# A nanobody against a bacterial lysozyme, change by change

The target is a lysozyme from Gammaproteobacteria, an enzyme of the family that cuts bacterial cell walls. The binder is a nanobody, a single antibody domain that reaches its target mainly through three loops, CDR1, CDR2 and CDR3. Every structure and every binding outcome here is computed from a modelled interface; none is measured.

Target sequence: MQISEKGLAKLKGYEGCSLTSYRCPAGVWTIGYGHTLGVKPGDAITEQQAEQFLLDDLAPVYITIEHNVKVKLTQGQFDALCSFIFNCGAGAFVRSTLLKKLNAGDYNGAANEFMRWNMAGGRILPGLDARRASEKTMFLS

Starting design: QVQLVESGGGLVQAGGSLRLSCAASGFTGDIDVMAWYRQAPGKEREWVAAILVFQDFTKYADSVKGRFTISRDNAKNTVYLQMNSLKPEDTAVYYCYVMSRGPYWGQGTQVTVSA

This is the structural model for those sequences.
Amino acid sequence: MQISEKGLAKLKGYEGCSLTSYRCPAGVWTIGYGHTLGVKPGDAITEQQAEQFLLDDLAPVYITIEHNVKVKLTQGQFDALCSFIFNCGAGAFVRSTLLKKLNAGDYNGAANEFMRWNMAGGRILPGLDARRASEKTMFLS
Amino acid sequence: QVQLVESGGGLVQAGGSLRLSCAASGFTGDIDVMAWYRQAPGKEREWVAAILVFQDFTKYADSVKGRFTISRDNAKNTVYLQMNSLKPEDTAVYYCYVMSRGPYWGQGTQVTVSA
């Protein structure tokens, strides 16, 4: 299963895109939707290239979902998990109550768990809160 | 500062073996996934092998299953790709990949398999 066009559009909206290279907080030259392979100062890419880099970066997310989720997923549920895992990390997902509830067949309980992942640096961030709400809506669609 | 350093590439005859390594350093968060991709000339990059670190679960692309083995050194944040029974179609640049709150890529190492 792969992210849908709708899911990809939402993920692109959350991650933001730079068509010219920049240094991320980890000190790594970065371009597109967080891509670091071969990026040099002054590099520029097209939107189509940025999208392809994002799609390439999602393969390990798909592997994480395939291995850990033991229930059927709708496309909206899959897309929401892709966005969540890309942002919060595969380890966070694997250890989450979200996954436990999902594998127990408690889809509504799993959906509510998205809202718990709204903090950075010990503070609730409105941007994360908005993203989790959108992912929850996608999960329930 | 995050760094991924690949090594072990080179020229080898068909049927031969190579071992790639990738040392990951500078990560402040947990490393969740380690993987290898490759890109042959004129082709799109393709995933080759992955390890889900916390679960010690490995997965392989069908084209390399039974010939390639991904492993990691628990103490060093280093991932390896043992490549056996190499074929000319395995010729590519091989890229290390790490997921830790987002994706990180190495610079790549060339593998060339001559007939």
């Amino acid at each position: 299963m792969q992210i849908s066009e709708k899911g990809l559009a939402k993920l692109k909206g959350y991650e933001g895109c730079s068509l010219t290279s920049y240094r991320c907080p980890a000190g790594v030259w970065t371009i597109g939707y967080g891509h670091t392979l071969g990026v040099k100062p002054g590099d520029a890419i097209t939107e189509q290239q940025a999208e392809q880099f994002l799609l390439d970066d999602l393969a390990p997310v798909y592997i994480t979902i395939e291995h850990n989720v033991k229930v059927k997923l709708t496309q909206g549920q899959f897309d929401a998990l892709c966005s969540f895992i890309f942002n919060c990390g595969a380890g966070a997902f694997v250890r989450s109550t979200l996954l436990k509830k999902l594998n127990a067949g408690d889809y509504n309980g799993a959906a509510n768990e998205f809202m718990r992942w709204n903090m950075a640096g010990g503070r609730i961030l409105p941007g994360l809160d908005a993203r989790r709400a959108s992912e929850k809506t996608m999960f329930l669609s | 500062q995050v760094q991924l350093v690949e090594s072990g590439g080179g020229l080898v005859q068909a049927g031969g073996s190579l071992r790639l390594s990738c040392a990951a350093s500078g990560f402040t968060g947990d490393i969740d996934v380690m993987a290898w991709y490759r890109q042959a000339p004129g082709k799109e990059r393709e995933w080759v092998a992955a390890i889900l670190v916390f679960q010690d679960f490995t997965k392989y692309a069908d084209s390399v299953k039974g010939r390639f083995t991904i492993s990691r050194d628990n103490a060093k944040n280093t991932v390896y790709l043992q490549m056996n029974s190499l074929k000319p179609e395995d010729t590519a640049v091989y890229y290390c990949y790490v997921m830790s709150r987002g994706p990180y890529w190495g610079q790549g190492t060339q593998v060339t398999v001559s007939a």

Residues are numbered sequentially along each chain, so the nanobody numbers do not follow an antibody scheme.

In the starting model, the nanobody sits across two helical stretches of the target and the loops and strands beside them. CDR1 places D32 against target A90 and G91, and D30 in a salt bridge with target R95. CDR2 lies along the target helix that carries I63, E66 and H67: L52 packs on I63 and H67, F57 on H67, and K59 pairs with E66. CDR3 covers target P60, D57 and F86, with Y104 reaching V28. The framework helps too: R45 forms a salt bridge with target D56, and W105 packs among H35, L37 and D57.

Each design below changes the parent, meaning the best design so far. A change is carried forward only if the new design is predicted to bind better. Try to answer each question before reading the result.

## 1. Y97→V

Is the Y97→V design, changed in CDR3, predicted to bind worse than the parent?

Result: Yes, far worse, and the parent stays. In the parent, Y97 packs on target P60 and its side chain hydrogen-bonds to the backbone of D57. The model gives V97 no trustworthy placement. Valine has neither an aromatic ring nor a polar group, so it probably cannot replace either contact.

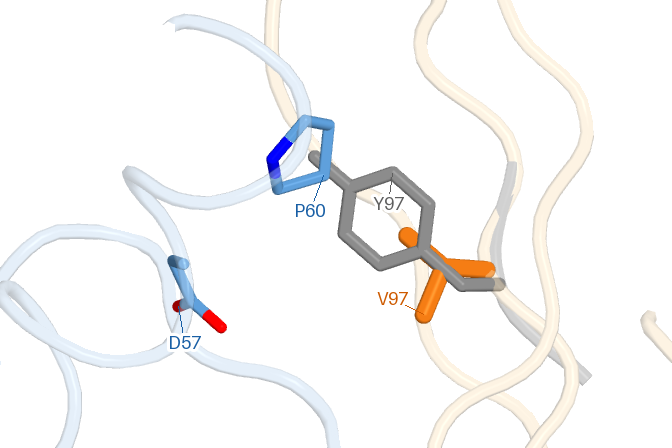
Close-up of Y97→V, with the old side chain gray, the new one orange and target residues D57 and P60 blue. In every panel, a dashed line is a polar contact in that particular model; a bond that most other predictions lack is treated as absent in the text.

## 2. G102→D

In which direction does G102→D, also in CDR3, push predicted binding?

Result: Sharply downward; the parent is unchanged. G102 only grazes target F86, so there is little contact to lose. The variant has no reliable pose, and the contacts alone don't explain so large a drop. One inference is that this spot has little room for any side chain, since glycine has none.

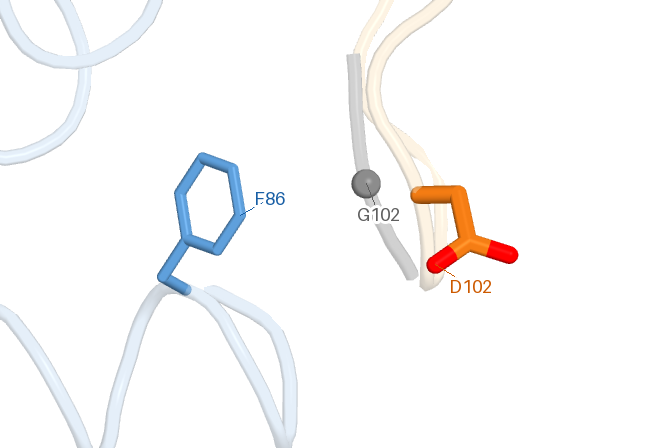
Close-up of G102→D beside target residue F86.

## 3. Q55→L and K59→H

Do Q55→L and K59→H, made together in CDR2, help or hurt predicted binding?

Result: They hurt, by a wide margin, and neither is kept. In the parent, Q55 hydrogen-bonds to target N68 and packs on V94, while K59 packs on I63 and forms a salt bridge with E66. Leucine cannot hydrogen-bond through its side chain, and histidine is a less dependable positive charge than lysine. Either loss could matter, but the pair doesn't show which does.

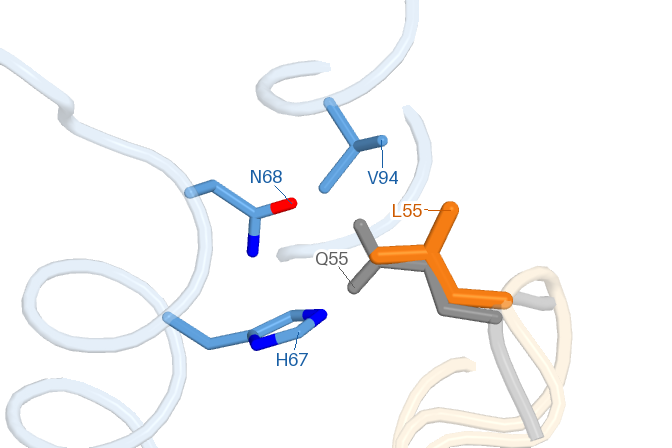
Close-up of Q55→L with target residues H67, N68 and V94.

## 4. Y97→N

Is the Y97→N design predicted to be worse than the parent?

Result: Yes, far worse, so Y97 remains. Asparagine is polar and could in principle hydrogen-bond near target D57, but it has no ring to cover P60 as tyrosine does. The interface is again modelled without confidence. With the valine result, this suggests that a polar group without an aromatic ring is not enough here.

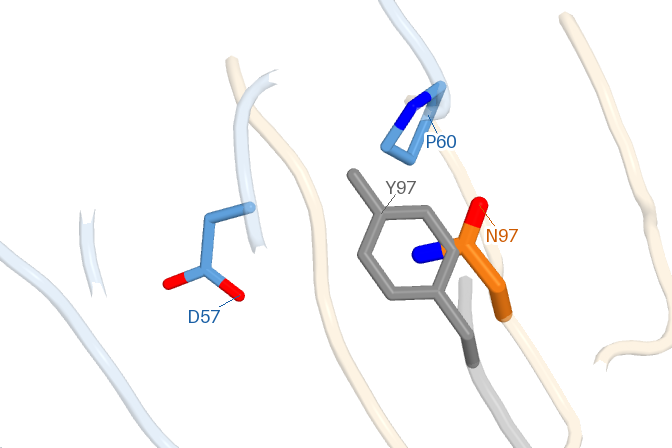
Close-up of Y97→N with target residues D57 and P60.

## 5. F57→W

In which direction does F57→W, in CDR2, move predicted binding?

Result: Strongly downward; F57 stays. In the parent, F57 packs on target H67. Tryptophan is also aromatic, so loss of aromatic character cannot be the reason. Its larger size may be the problem, but with no dependable pose for W57, the contacts don't settle it.

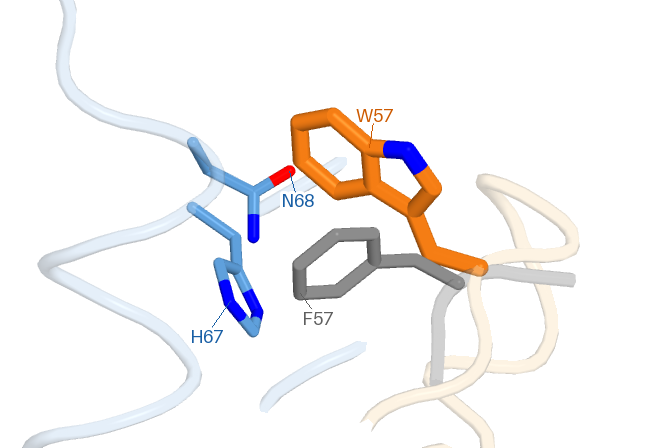
Close-up of F57→W with target residues H67 and N68.

## 6. D30→F

Does D30→F, in CDR1, help or hurt predicted binding?

Result: It hurts badly, and the parent keeps D30. This aspartate forms a salt bridge with target R95. Phenylalanine carries no charge, so it cannot keep that pairing, which is the likeliest reason for the drop. The model offers no credible position for F30.

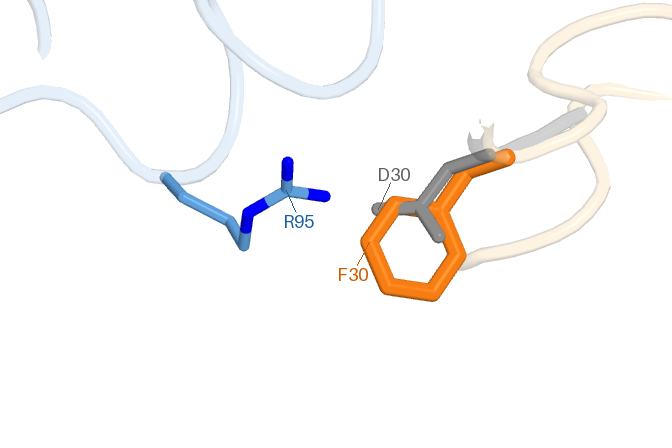
Close-up of D30→F with target residue R95.

## 7. G102→W

Is the G102→W design predicted to bind worse than the parent?

Result: Yes, worse, though the drop is not ranked as severe as the one for aspartate here. G102 remains in the parent. Tryptophan might have been expected to cover target F86, which the glycine only brushes, but no confident contact appears. Limited room at this position would fit both results, though that is still an inference.

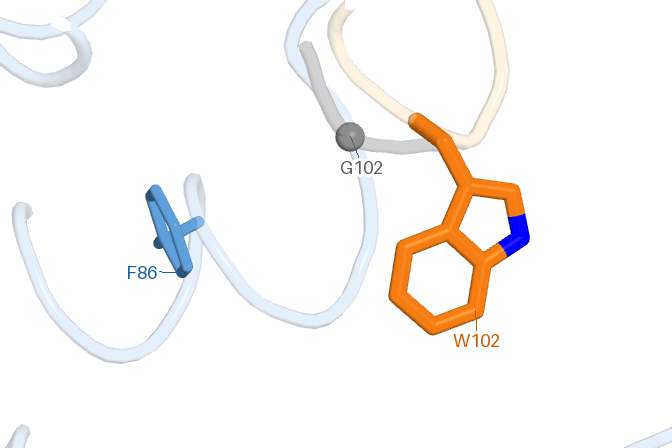
Close-up of G102→W beside target residue F86.

## 8. F57→H

In which direction does F57→H push predicted binding?

Result: Far downward, so F57 is retained. The phenylalanine packs on target H67, and the model cannot place H57 convincingly. Histidine's ring is smaller and more polar, so it probably makes a poorer packing partner than phenylalanine.

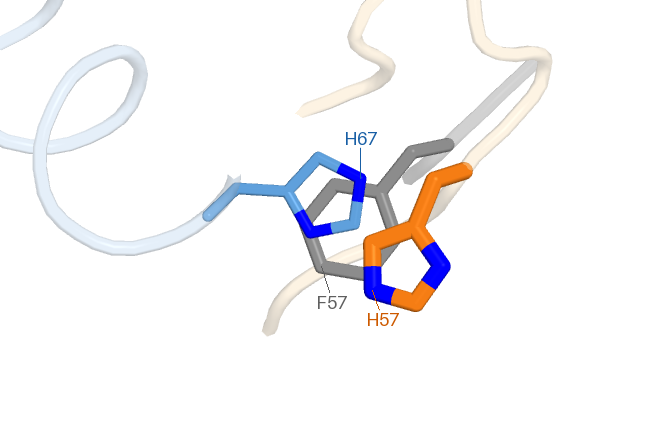
Close-up of F57→H with target residue H67.

## 9. D32→G and G102→S

Do D32→G in CDR1 and G102→S in CDR3, made together, help or hurt predicted binding?

Result: They hurt severely, and both are dropped. In the parent, D32 packs on target A90 and G91 and its side chain hydrogen-bonds to their backbone. Glycine has no side chain to do this. That loss is a plausible cause, but G102→S changes a position where two other substitutions also fail, so the blame cannot be divided.

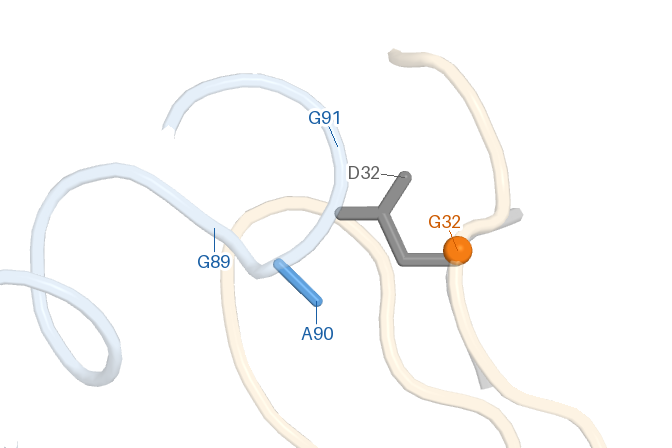
Close-up of D32→G with target residues G89, A90 and G91.

## 10. V33→I

Is the V33→I design, changed in CDR1, predicted to be worse than the parent?

Result: No, it is better, and I33 is carried forward. V33 makes only light contact with target P60, T64 and A90, whereas I33 packs on P60 and A90. Isoleucine is slightly larger and just as greasy, which likely lets it cover this apolar patch more fully. Nearby, the binder's M99 gains packing on V61 and gives up its packing on A90.

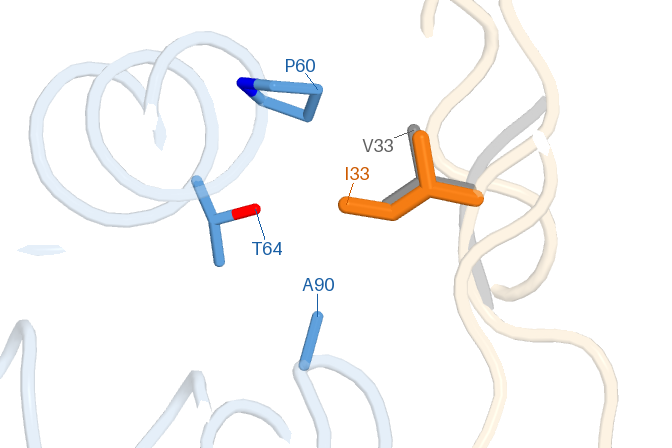
Close-up of V33→I with target residues P60, T64 and A90.

## 11. F57→Y and P103→R

In which direction do F57→Y in CDR2 and P103→R in CDR3, made together, push predicted binding?

Result: Upward, and both join the parent. Y57 packs on target H67, as F57 did. P103 packed on D57 and F86; R103 packs on F86 and adds a side-chain hydrogen bond to its backbone, which proline's side chain cannot make.

Other contacts shift as well. R45 gains a salt bridge with target D57 and a hydrogen bond to H35, while Y97 loses its hydrogen bond to the backbone of D57. The new R103 contact is a likely contributor, but the two changes are not separated.

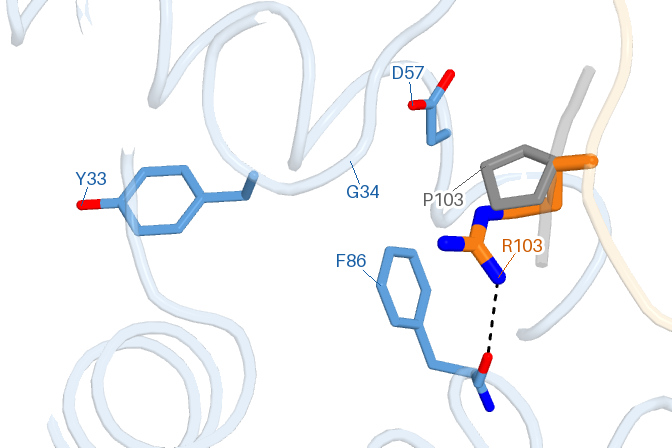
Close-up of P103→R with target residues Y33, G34, D57 and F86.

## 12. Y97→W

Does Y97→W help or hurt predicted binding?

Result: It helps, and W97 enters the parent. Y97 now only packs on target P60; W97 keeps that packing and adds a hydrogen bond to D57. Tryptophan offers a larger ring and a polar group together, a combination that valine and asparagine both lack. R103 also regains packing on D57, while R45 loses its hydrogen bond to H35.

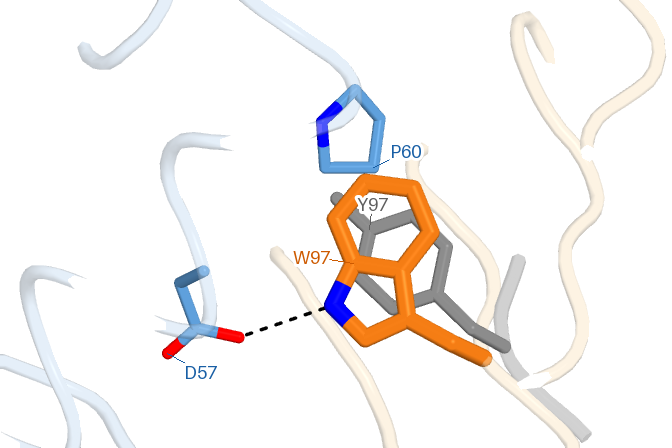
Close-up of Y97→W with target residues D57 and P60.

## 13. Y57→N and Y104→D

Is the design carrying Y57→N and Y104→D predicted to bind worse than the parent?

Result: Yes, far worse, and neither change is kept. Y57 packs on target H67, and Y104 packs on A26 and V28. Both replacements remove an aromatic ring, and aspartate also sets a charge against apolar residues. Either could be costly; the pair cannot say which matters more.

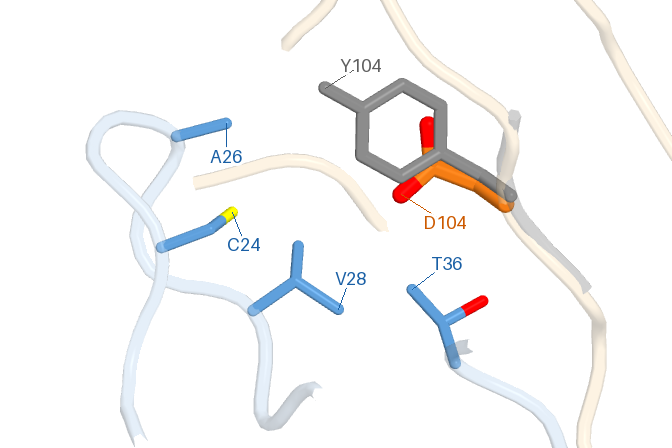
Close-up of Y104→D, laid onto the earlier design's pose, with target residues C24, A26, V28 and T36.

## 14. L52→Y

In which direction does L52→Y, in CDR2, push predicted binding?

Result: Steeply downward; L52 stays. In the parent, this leucine packs on target I63 and H67. Tyrosine is bulkier and more polar, so it may not suit the space leucine fills. No dependable pose is available to test that idea.

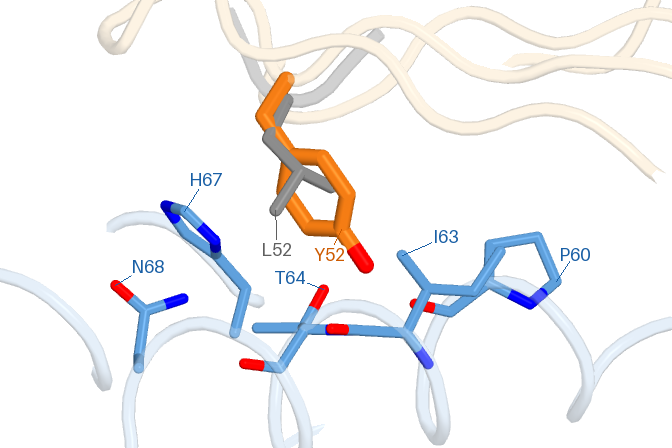
Close-up of L52→Y, laid onto the earlier design's pose, with target residues P60, I63, T64, H67 and N68.

## 15. Y57→R and Y104→E

Do Y57→R and Y104→E, made together, help or hurt predicted binding?

Result: They hurt, again by a large margin, and the parent is untouched. Two aromatic side chains give way to charged ones, one beside target H67 and the other beside A26 and V28. Losing ring packing at both places is a reasonable explanation, but the shares are unknown.

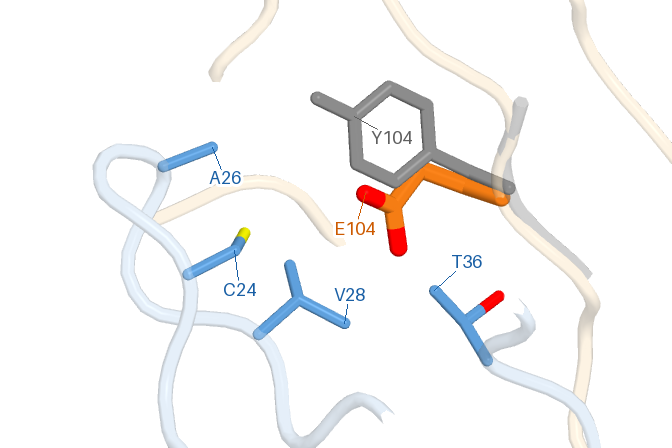
Close-up of Y104→E, laid onto the earlier design's pose, with target residues C24, A26, V28 and T36.

## 16. R103→S and Y104→L

Is the design with R103→S and Y104→L, neighbours in CDR3, predicted to be worse than the parent?

Result: Yes, far worse, so both original residues remain. R103 packs on target D57 and F86 and hydrogen-bonds to the backbone of F86; serine is much shorter and uncharged. Leucine is apolar, as suits A26 and V28, but lacks tyrosine's ring. Which loss dominates is unresolved.

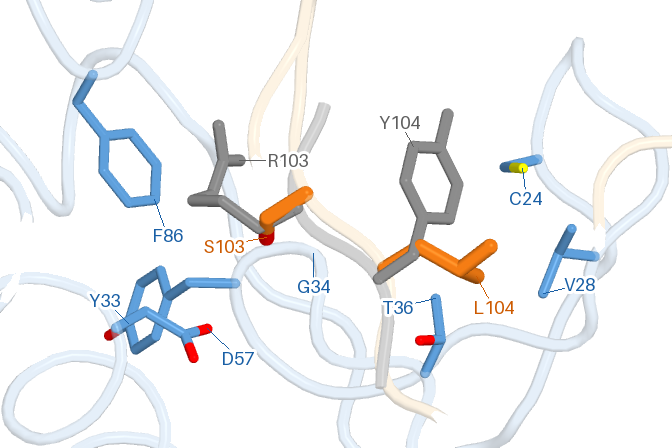
Close-up of R103→S and Y104→L with target residues C24, V28, Y33, G34, T36, D57 and F86.

## 17. L52→F and Y57→F

In which direction do L52→F and Y57→F, both in CDR2, push predicted binding?

Result: Downward, and neither is adopted. F52 still packs on target I63 but loses H67, while F57 keeps its packing on H67. Nearby, Q55 loses packing on H67 and N68, and D32 loses packing on G91. The lost contacts fit a bulkier ring suiting position 52 poorly, though Y57→F may also contribute.

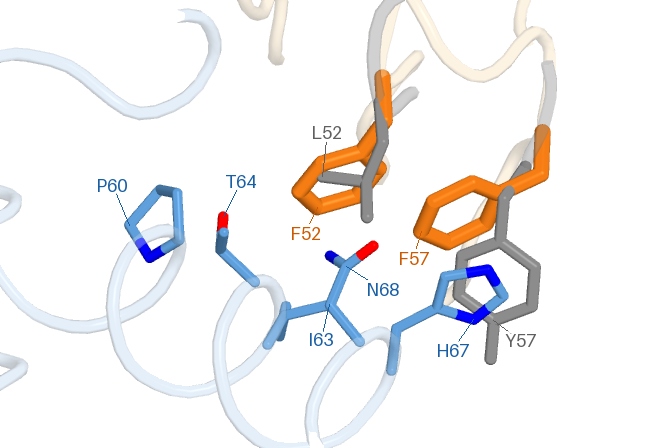
Close-up of L52→F and Y57→F with target residues P60, I63, T64, H67 and N68.

## The best design and what this target wants

The best design is the parent from design 12, which carries V33→I, F57→Y, P103→R and Y97→W. It is predicted to bind far better than the starting design, and its modelled interface is held with moderate confidence.

Final design: QVQLVESGGGLVQAGGSLRLSCAASGFTGDIDIMAWYRQAPGKEREWVAAILVFQDYTKYADSVKGRFTISRDNAKNTVYLQMNSLKPEDTAVYYCWVMSRGRYWGQGTQVTVSA

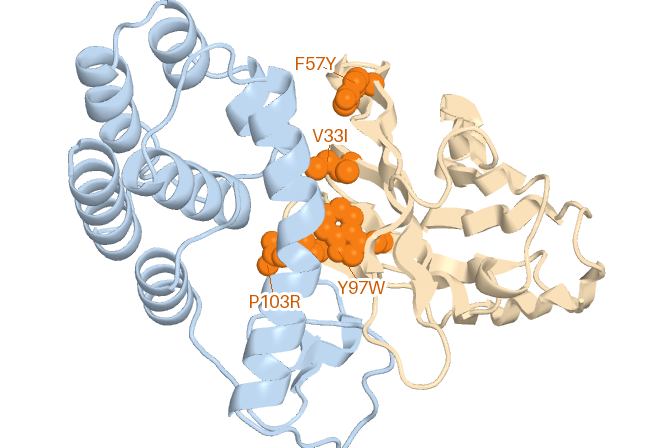
The whole final complex, with the target pale blue, the binder pale orange and the side chains that differ from the start shown as orange spheres.

In CDR3, the predictions favor a large aromatic residue with a polar group at position 97, where it can cover target P60 and hydrogen-bond to D57. Tryptophan does best, tyrosine is next, and valine and asparagine fail. Arginine at 103 looks useful beside D57 and F86, though it was only ever changed alongside another residue. Tyrosine at 104 appears to suit A26 and V28: aspartate, glutamate and leucine all fail there, but always with a second change. Position 102 is best left as glycine.

In CDR2, the predictions favor leucine at 52, against target I63 and H67, over the bulkier tyrosine and probably phenylalanine. Position 57 favors a single-ring aromatic, phenylalanine or tyrosine, against H67; which of the two is better remains open. Q55 and K59 are worth keeping for their contacts with N68 and E66, although they were only tested together.

In CDR1, isoleucine at 33 is favored against P60 and A90. D32 probably matters for its hydrogen bonds to the backbone of A90 and G91. Replacing D30 with phenylalanine is costly in the starting design, yet the final model no longer shows its salt bridge with R95, so its role there is less certain.

Overall, the predictions favor greasy or aromatic side chains over the target's apolar patches and polar or charged partners where the target offers a charge or an open backbone. They advise against putting acidic residues beside A26 and V28, trading rings for small polar groups at 57 or 97, and adding side chains at 102.